Substitutions in a nanobody against a C3H1-type domain-containing protein

The target is a C3H1-type domain-containing protein from the Suillineae, a group of fungi. The sequence used may be only part of the protein.

Target sequence: MPSSSRVCYSYSQTATCRFGSQCRFEHDEGSEVTNGPSKTQTQTPLDDFFATYPTFDYDSSASASSEFYRMCGQFCWDKEDKEREKAHHDFKDALVRQFNEIYGTDVNDLTSWHNLCEIVRISPIPDTLKSCREAVKATHVNIVDLVDTKVTREPVTRFVSEAKLSEYTKATGKFFPTDNAYAGGLLRYLLRRIMNPGQGRVSRSGQKTQKTQKTQTRGRRRRH

Starting nanobody (VHH): QVQLVESGGGMVQPGGSLRLSCAASGFTFSSYIMSWVRRAPGKGPEWVSDILPRGSMTWYADSVKGRFTISRDNAKNTLYLQMNSLKPEDTALYYCARDPGPDPGDFDHWGQGTQVTVSS

Folding the sequences together gives this model.
């Protein structure tokens, strides 16, 4: 079924699974809905959002942001349309809910941190909550890409700096809400300033990586 | 002492299949991204496939997509490459490689390789 949250991803790709008989996901050996096609599948928050627009032929295997803007084009919504504003708000809400369903909200759950570290390509996966949190905070990724990767299967791009992430986000329109009431949990460790990257008194993320190593005796109180 | 030992190579006719294995030791195998890389005669290394530490996602070079399947068994510290529908251009020395992140394709340890030869 297209809801991969129930089917073991590794098994569906390779007919093997590193968890073997201990896997909590279904190992479907070619029985892809043998109960008939009418059986209802688990809906995601994004599925629910797009279902409120039944005349739009939503492609759940495509990038969520691309589908949202394609829908806006199909409905001829311009930026001042009140229906577009409501839809955009609801879309962003669905994105937050989808992220939280994929990655979890419990900042003390090491399994959730290991999953997030794995997807953002932190290797080796750190042993502790503290080291996972530090590694994730040092990693610049687009959060919509993190939601999309489950269906597109594309690796998540890592950006060298907040400024580069901002440039990419603005160019692709893959904005994620930063003031959302749902921004607890693991999500808050990934939030970045898209409109004012590197703002504030001192941060230079690219230089910070190299200059922190070269300027450690000057301390990090420096703005570089 | 990180060790990666590949096996399962051999000679096979076009259209045949082989399954490569890589036994890992000396590190926490289940924490690392692992890769297969191949080196054809007279050529530099070519990335073949990646698998995430817990096996949740895999990726393939376009030249092997649909024919090769990477997998891992973390309980046995073993990486696998199932190669089907083999072609003469798949002839190469196949390496198991450890990817330390953060830069894709920047491997810090390699095995000695196992030879795969596809010829009629």
């Amino acid at each position: 079924m297209p809801s991969s949250s129930r089917v073991c991803y590794s098994y569906s790709q390779t007919a093997t699974c590193r968890f073997g008989s201990q896997c909590r996901f279904e190992h479907d050996e070619g029985s892809e809905v043998t109960n008939g096609p009418s059986k209802t599948q688990t809906q995601t928050p994004l599925d629910d959002f797009f279902a409120t627009y039944p005349t739009f032929d939503y492609d759940s295997s495509a990038s969520a942001s691309s589908e949202f803007y394609r829908m806006c084009g199909q409905f001829c919504w311009d930026k001042e349309d009140k229906e577009r504003e409501k839809a955009h708000h609801d879309f962003k809400d669905a994105l937050v809910r989808q992220f939280n369903e994929i990655y979890g909200t419990d900042v003390n759950d090491l399994t959730s941190w290991h999953n997030l570290c794995e997807i953002v390509r932190i290797s080796p996966i750190p042993d502790t909550l503290k080291s996972c949190r530090e590694a994730v905070k040092a990693t610049h990724v687009n959060i919509v890409d993190l939601v999309d990767t489950k269906v597109t299967r594309e690796p998540v791009t890592r950006f060298v700096s907040e400024a580069k992430l901002s440039e990419y986000t603005k160019a692709t329109g893959k904005f994620f809400p930063t003031d959302n009431a749902y921004a607890g949990g693991l999500l808050r460790y990934l939030l970045r300033r898209i409109m004012n990257p590197g703002q504030g008194r001192v941060s230079r993320s690219g230089q910070k990586t190299q200059k922190t190593q070269k300027t450690q005796t000057r301390g990090r109180r420096r703005r570089h | 002492q990180v060790q990666l030992v590949e096996s399962g190579g051999g000679m096979v006719q076009p259209g045949g299949s082989l399954r490569l294995s890589c036994a890992a030791s000396g590190f926490t195998f289940s924490s690392y991204i692992m890769s297969w890389v191949r080196r054809a005669p007279g050529k530099g290394p070519e990335w073949v496939s990646d698998i995430l530490p817990r096996g949740s996602m895999t990726w393939y070079a376009d030249s092997v997509k649909g024919r090769f399947t990477i997998s891992r068994d973390n309980a046995k510290n073993t990486l696998y490459l199932q190669m089907n529908s083999l072609k003469p251009e798949d002839t190469a020395l196949y390496y198991c490689a450890r990817d330390p992140g953060p830069d894709p394709g920047d491997f810090d340890h390699w095995g000695q390789g196992t030879q795969v030869t596809v010829s009629s």

Residues are numbered sequentially along each chain, without an antibody numbering scheme. The target site includes a helix bearing Glu118, the following loop from Arg121 to Ile125, and another loop around Arg153. Of the nanobody's binding loops, CDR1 starts out along target residues Arg121 to Ile125, CDR2 covers Glu118 and reaches Arg153, and CDR3 meets Ser123.

Every structure, gain, loss and neutral result here is a computational estimate, not a measurement. Each step applies substitutions to the incumbent, the best design so far, and is judged against it.

Step 1, R54L+M57L, gives a predicted loss. Leu54 keeps the backbone hydrogen bond to target Glu118 and trades contact with Asn115 for His114, while Leu57 lies against target Arg153 as methionine did. The binder shifts, gaining a backbone bond from its Gly55 to Glu118 but losing the salt bridge from its Asp50 to target Arg121, which may be the greater cost.

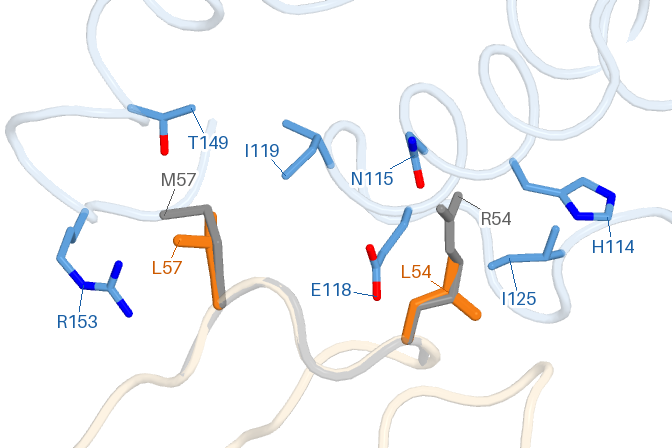
R54L+M57L near target His114, Glu118 and Arg153, with the old binder laid onto the new pose, old side chains gray, new ones orange and target residues blue. In every panel, a dashed line is a polar contact in that particular model; the text counts only contacts that most of the models share.

With P53D+M57V in step 2, computed binding goes down sharply. Pro53 rested on target Glu118 and Ile125, and Met57 on target Arg153. The variant cannot be placed reliably, so its contacts are unknown, though an aspartate beside Glu118 would plausibly be repelled.

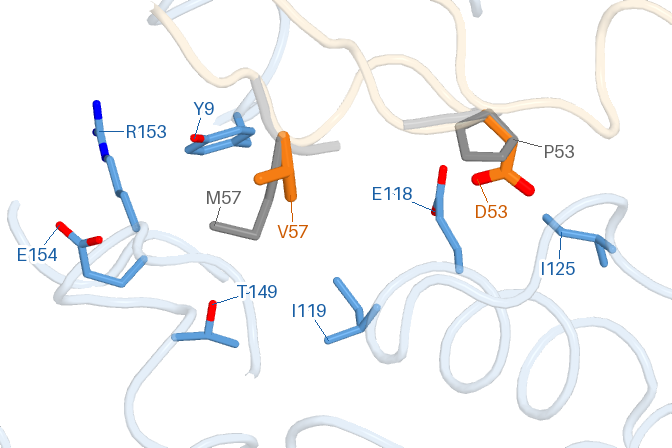
P53D+M57V laid onto the earlier pose, near target Glu118, Ile125 and Arg153.

The step 3 variant, L52G+M57R, is expected to be a much weaker binder. No dependable binding position emerges. Glycine removes the side chain that lay against target Glu118, and arginine brings positive charge toward target Arg153. Either could be responsible.

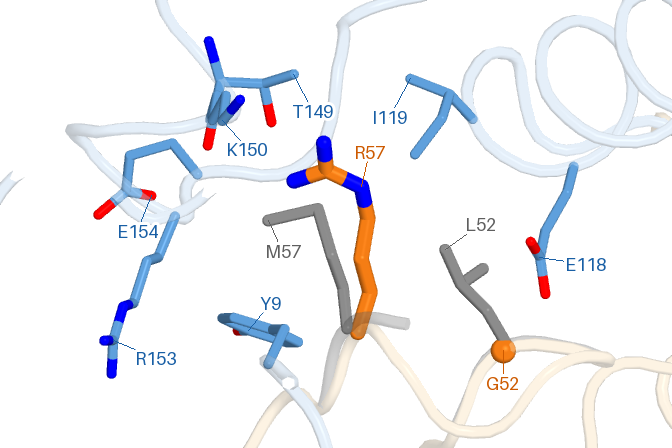
L52G+M57R laid onto the earlier pose, near target Glu118, Ile119 and Arg153.

Step 4 tries P53N+R54Y, and computed binding goes down. Asn53 keeps proline's neighbours and adds a backbone bond to target Glu118, while Tyr54 hydrogen bonds to target His114. However, the binder moves: its Ile33 leaves target Ser123, and its Asp50 again loses target Arg121. New local bonds apparently fail to pay for contacts broken elsewhere.

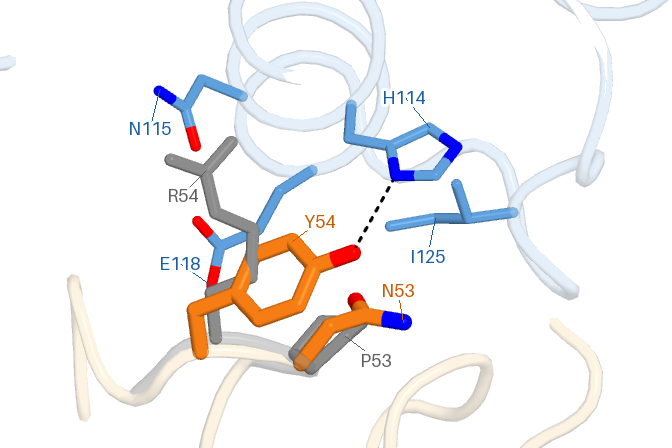
P53N+R54Y near target His114, Glu118 and Ile125, with the old binder laid onto the new pose.

Y32P+R54Y, step 5, brings a large predicted loss. Tyr32 lay against target Pro124 and Arg54 against target Asn115 and Glu118, but the variant has no trustworthy placement. Proline removes an aromatic ring and restricts the backbone, so it may distort CDR1, although its effect is not isolated.

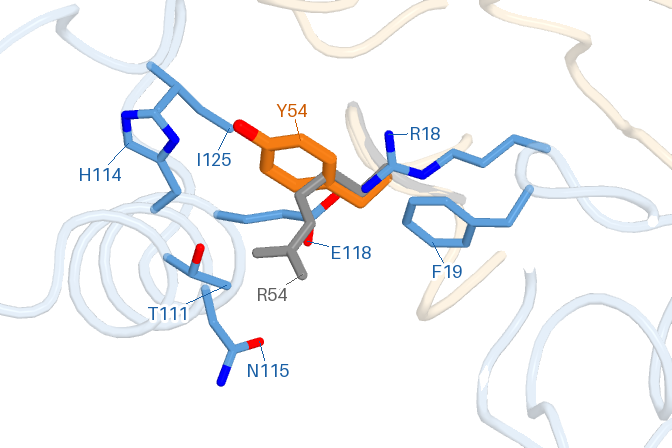
R54Y laid onto the earlier pose, near target His114, Asn115 and Glu118.

Step 6, G101T+P102G, brings a large predicted gain. The old residues only grazed the target. Now the binder settles differently, with backbone hydrogen bonds from Thr101 to target Arg158 and from Gly102 to target Arg121. Binder Asp103 gains a salt bridge to Arg158, and Met57 reaches target Thr149. Moving the flexible glycine and removing a rigid proline may let CDR3 fit the surface. This variant becomes the incumbent.

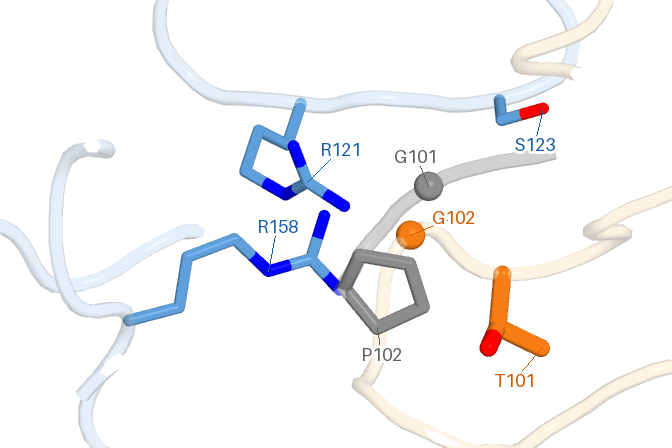
G101T+P102G with target Arg121, Ser123 and Arg158.

In step 7, D99L+P100H, computed binding goes up. Leu99 retains the backbone bond to target Ser123 but gives up the salt bridge that Asp99 made with target Arg121 in the incumbent. His100 rests against target Pro124, which proline scarcely reached. This ring contact may outweigh both the lost bridge and a lost contact between binder Arg54 and target His114. Both substitutions are carried forward.

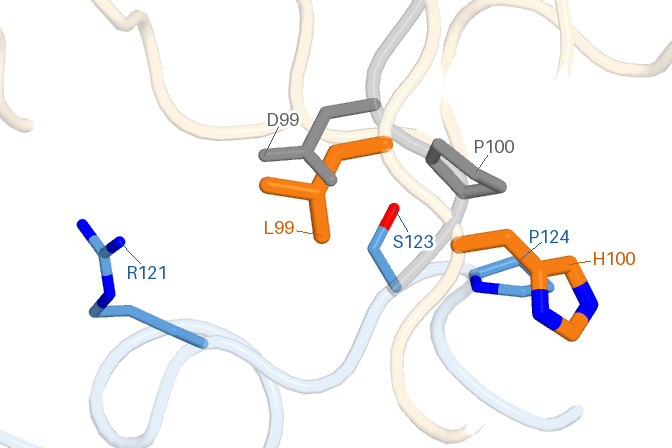
D99L+P100H with target Arg121, Ser123 and Pro124.

Step 8, P53H+L99T, leaves computed binding about level. His53 keeps proline's contacts and hydrogen bonds to the backbone of target Ile122, while Thr99 preserves the backbone bond to target Ser123. A shift also brings binder Leu52 against target Arg121. The added contacts yield no clear advantage, and the incumbent stays.

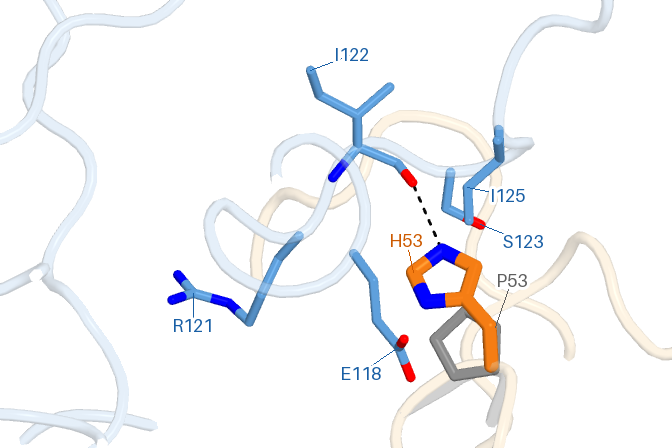
P53H near target Glu118, Ile122 and Ile125, with the old binder laid onto the new pose.

L52K+R54N in step 9 is expected to make a far weaker binder. Both old residues lay against target Glu118, and the variant finds no convincing position. Lysine might seem a natural partner for glutamate, but this result and step 3 suggest that leucine's nonpolar bulk suits the spot better. Neither tests position 52 alone.

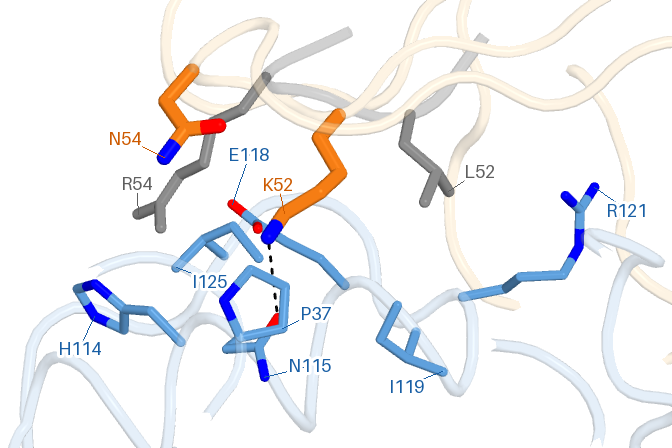
L52K+R54N near target Glu118, Ile119 and Arg121.

A large predicted loss follows Y32E+D50A in step 10. The pair removes both the aromatic ring on target Pro124 and the charge paired with target Arg121. The resulting complex is too uncertain to read, and the two effects cannot be separated.

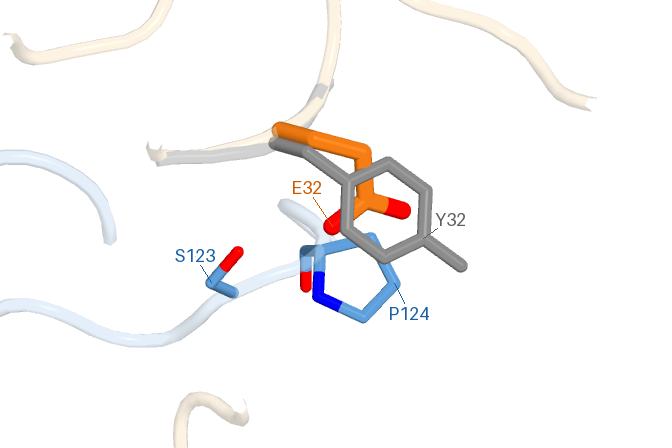
Y32E laid onto the earlier pose, beside target Ser123 and Pro124.

Step 11 makes I33W+R54K, and computed binding goes down steeply. Lys54 reproduces arginine's contacts with target Glu118. Trp33 still touches target Arg121 and bonds through the backbone to target Ser123, but loses isoleucine's snug contact with that serine. Its bulk may drive the accompanying shift, for which a new salt bridge from binder Asp106 to target Lys211 does not compensate.

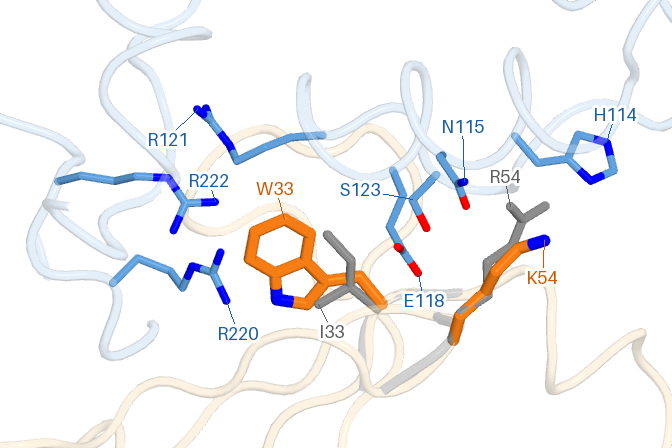
I33W+R54K near target Glu118, Arg121 and Ser123, with the old binder laid onto the new pose.

For R54L+H100P, step 12, the result is a large predicted loss. Leu54 adds contact with target His114, and in the shifted complex binder Leu52 and Gly55 gain contacts with target Ile119 and Glu118, respectively. Pro100, however, hardly reaches target Pro124. Losing the histidine contact is a plausible cause, consistent with step 7.

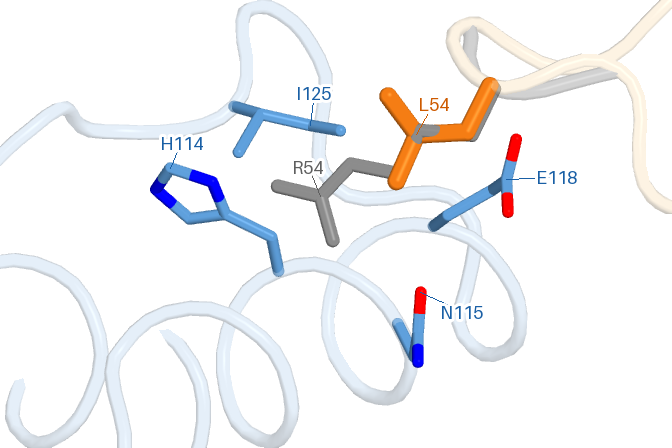
R54L near target His114 and Glu118, with the old binder laid onto the new pose.

Step 13, T101I+G102E, is expected to give a much weaker binder. In the current incumbent, Thr101 hydrogen bonds to the backbone of target Ser123 and leans on target Arg158, while Gly102 has no consistent partner. Isoleucine lacks threonine's hydroxyl, and glutamate lacks glycine's flexibility. Either may explain why the variant cannot be placed with confidence.

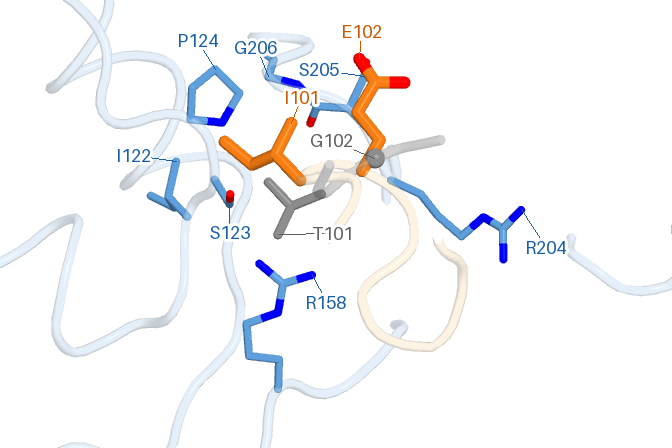
T101I+G102E laid onto the earlier pose, near target Ser123, Pro124 and Arg158.

R54L+L99N in step 14 produces a predicted gain. Leu54 adds contact with target His114 while holding on to Glu118, and Asn99 keeps the backbone bond to target Ser123. Binder Leu52 and Met57 gain contacts with target Ile119 and Arg153, respectively. R54L also appeared in the predicted losses of steps 1 and 12, where the binder shifted, so its value seems to depend on the accompanying substitution. Both changes enter the incumbent.

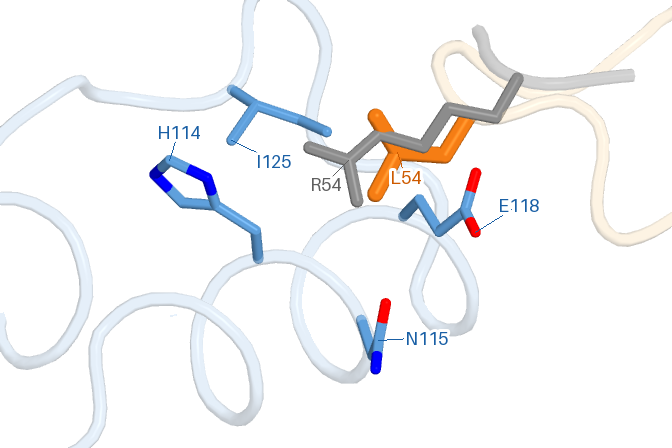
R54L with target His114, Asn115, Glu118 and Ile125.

With S31I+I33T in step 15, computed binding goes down a long way. Ile31 keeps serine's contacts and adds packing against target Ile125. Thr33 retains the backbone bond to target Ser123 but no longer fills the space against that residue and Arg121. Together with step 11, this suggests that isoleucine fits position 33 better than a much larger or a smaller, more polar residue.

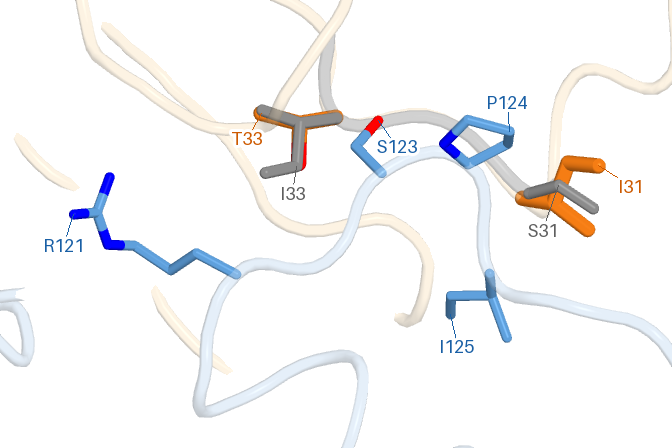
S31I+I33T with target Arg121, Ser123, Pro124 and Ile125.

Step 16, G55Y+M57H, gives a predicted loss. Tyr55 lies against target Asn115 and Glu118, where glycine made little contact. His57, though, gives up methionine's contacts with target Ile119, Thr149 and Arg153. As the binder shifts, its Leu52 leaves Ile119 and its Ser56 loses a hydrogen bond to Glu118. The tyrosine apparently cannot offset these losses.

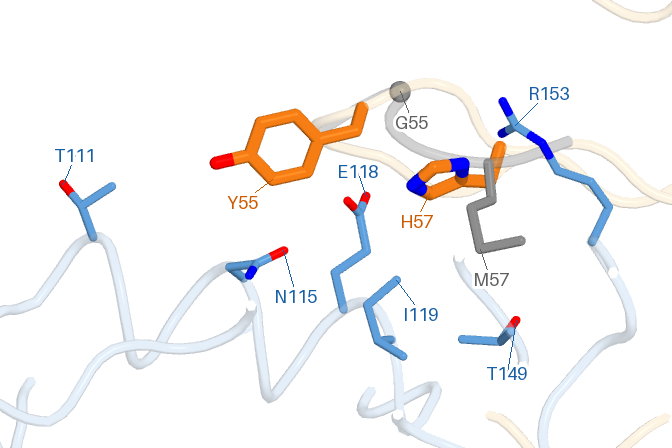
G55Y+M57H near target Asn115, Glu118, Ile119 and Arg153, with the old binder laid onto the new pose.

The best design overall comes from step 14 and differs from the start by R54L+D99N+P100H+G101T+P102G. Its interface is modelled with confidence, and it is expected to be a much stronger binder than the starting nanobody.

Final sequence: QVQLVESGGGMVQPGGSLRLSCAASGFTFSSYIMSWVRRAPGKGPEWVSDILPLGSMTWYADSVKGRFTISRDNAKNTLYLQMNSLKPEDTALYYCARNHTGDPGDFDHWGQGTQVTVSS

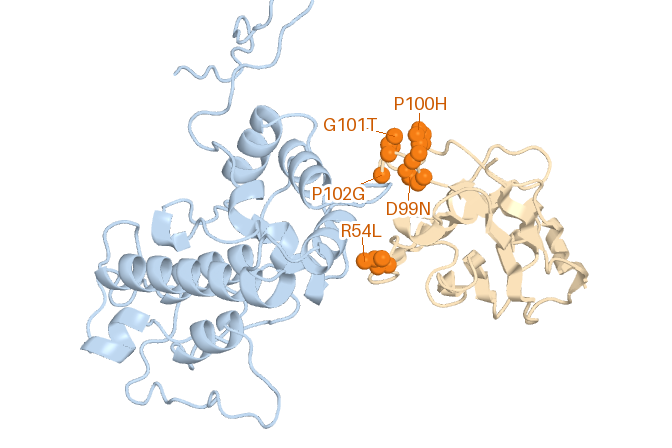
The whole final complex, with the target pale blue, the binder pale orange and side chains that differ from the start as orange spheres.

Along the target loop from Arg121 to Ile125, the predictions favor a binder with Ser31 bonded backbone to backbone with Ile125, an aromatic Tyr32 on Pro124, a medium-sized nonpolar Ile33 against Arg121 and Ser123, and an acidic Asp50 paired with Arg121. Over the target helix, they favor nonpolar binder residues at 52, 53 and 54, with Ser56 hydrogen bonding to target Glu118. The binder's flexible Met57 spans target Ile119, Thr149 and Arg153, and its Trp59 covers target Pro155.

In CDR3, the predictions favor histidine over proline at 100, although its contact with target Pro124 is not evident in the final model. They also favor a hydroxyl-bearing Thr101 followed by a flexible Gly102, with Asp103 paired to target Arg158. Binder position 99 appears more tolerant, since its backbone bond survives with every residue tried.

Because substitutions came in pairs, the warnings are inferences. The predictions argue against glycine or lysine at binder position 52, an acid at 53, removing the ring at 32, resizing 33 or replacing Met57, and against adding a local contact at the price of those that already hold the interface together.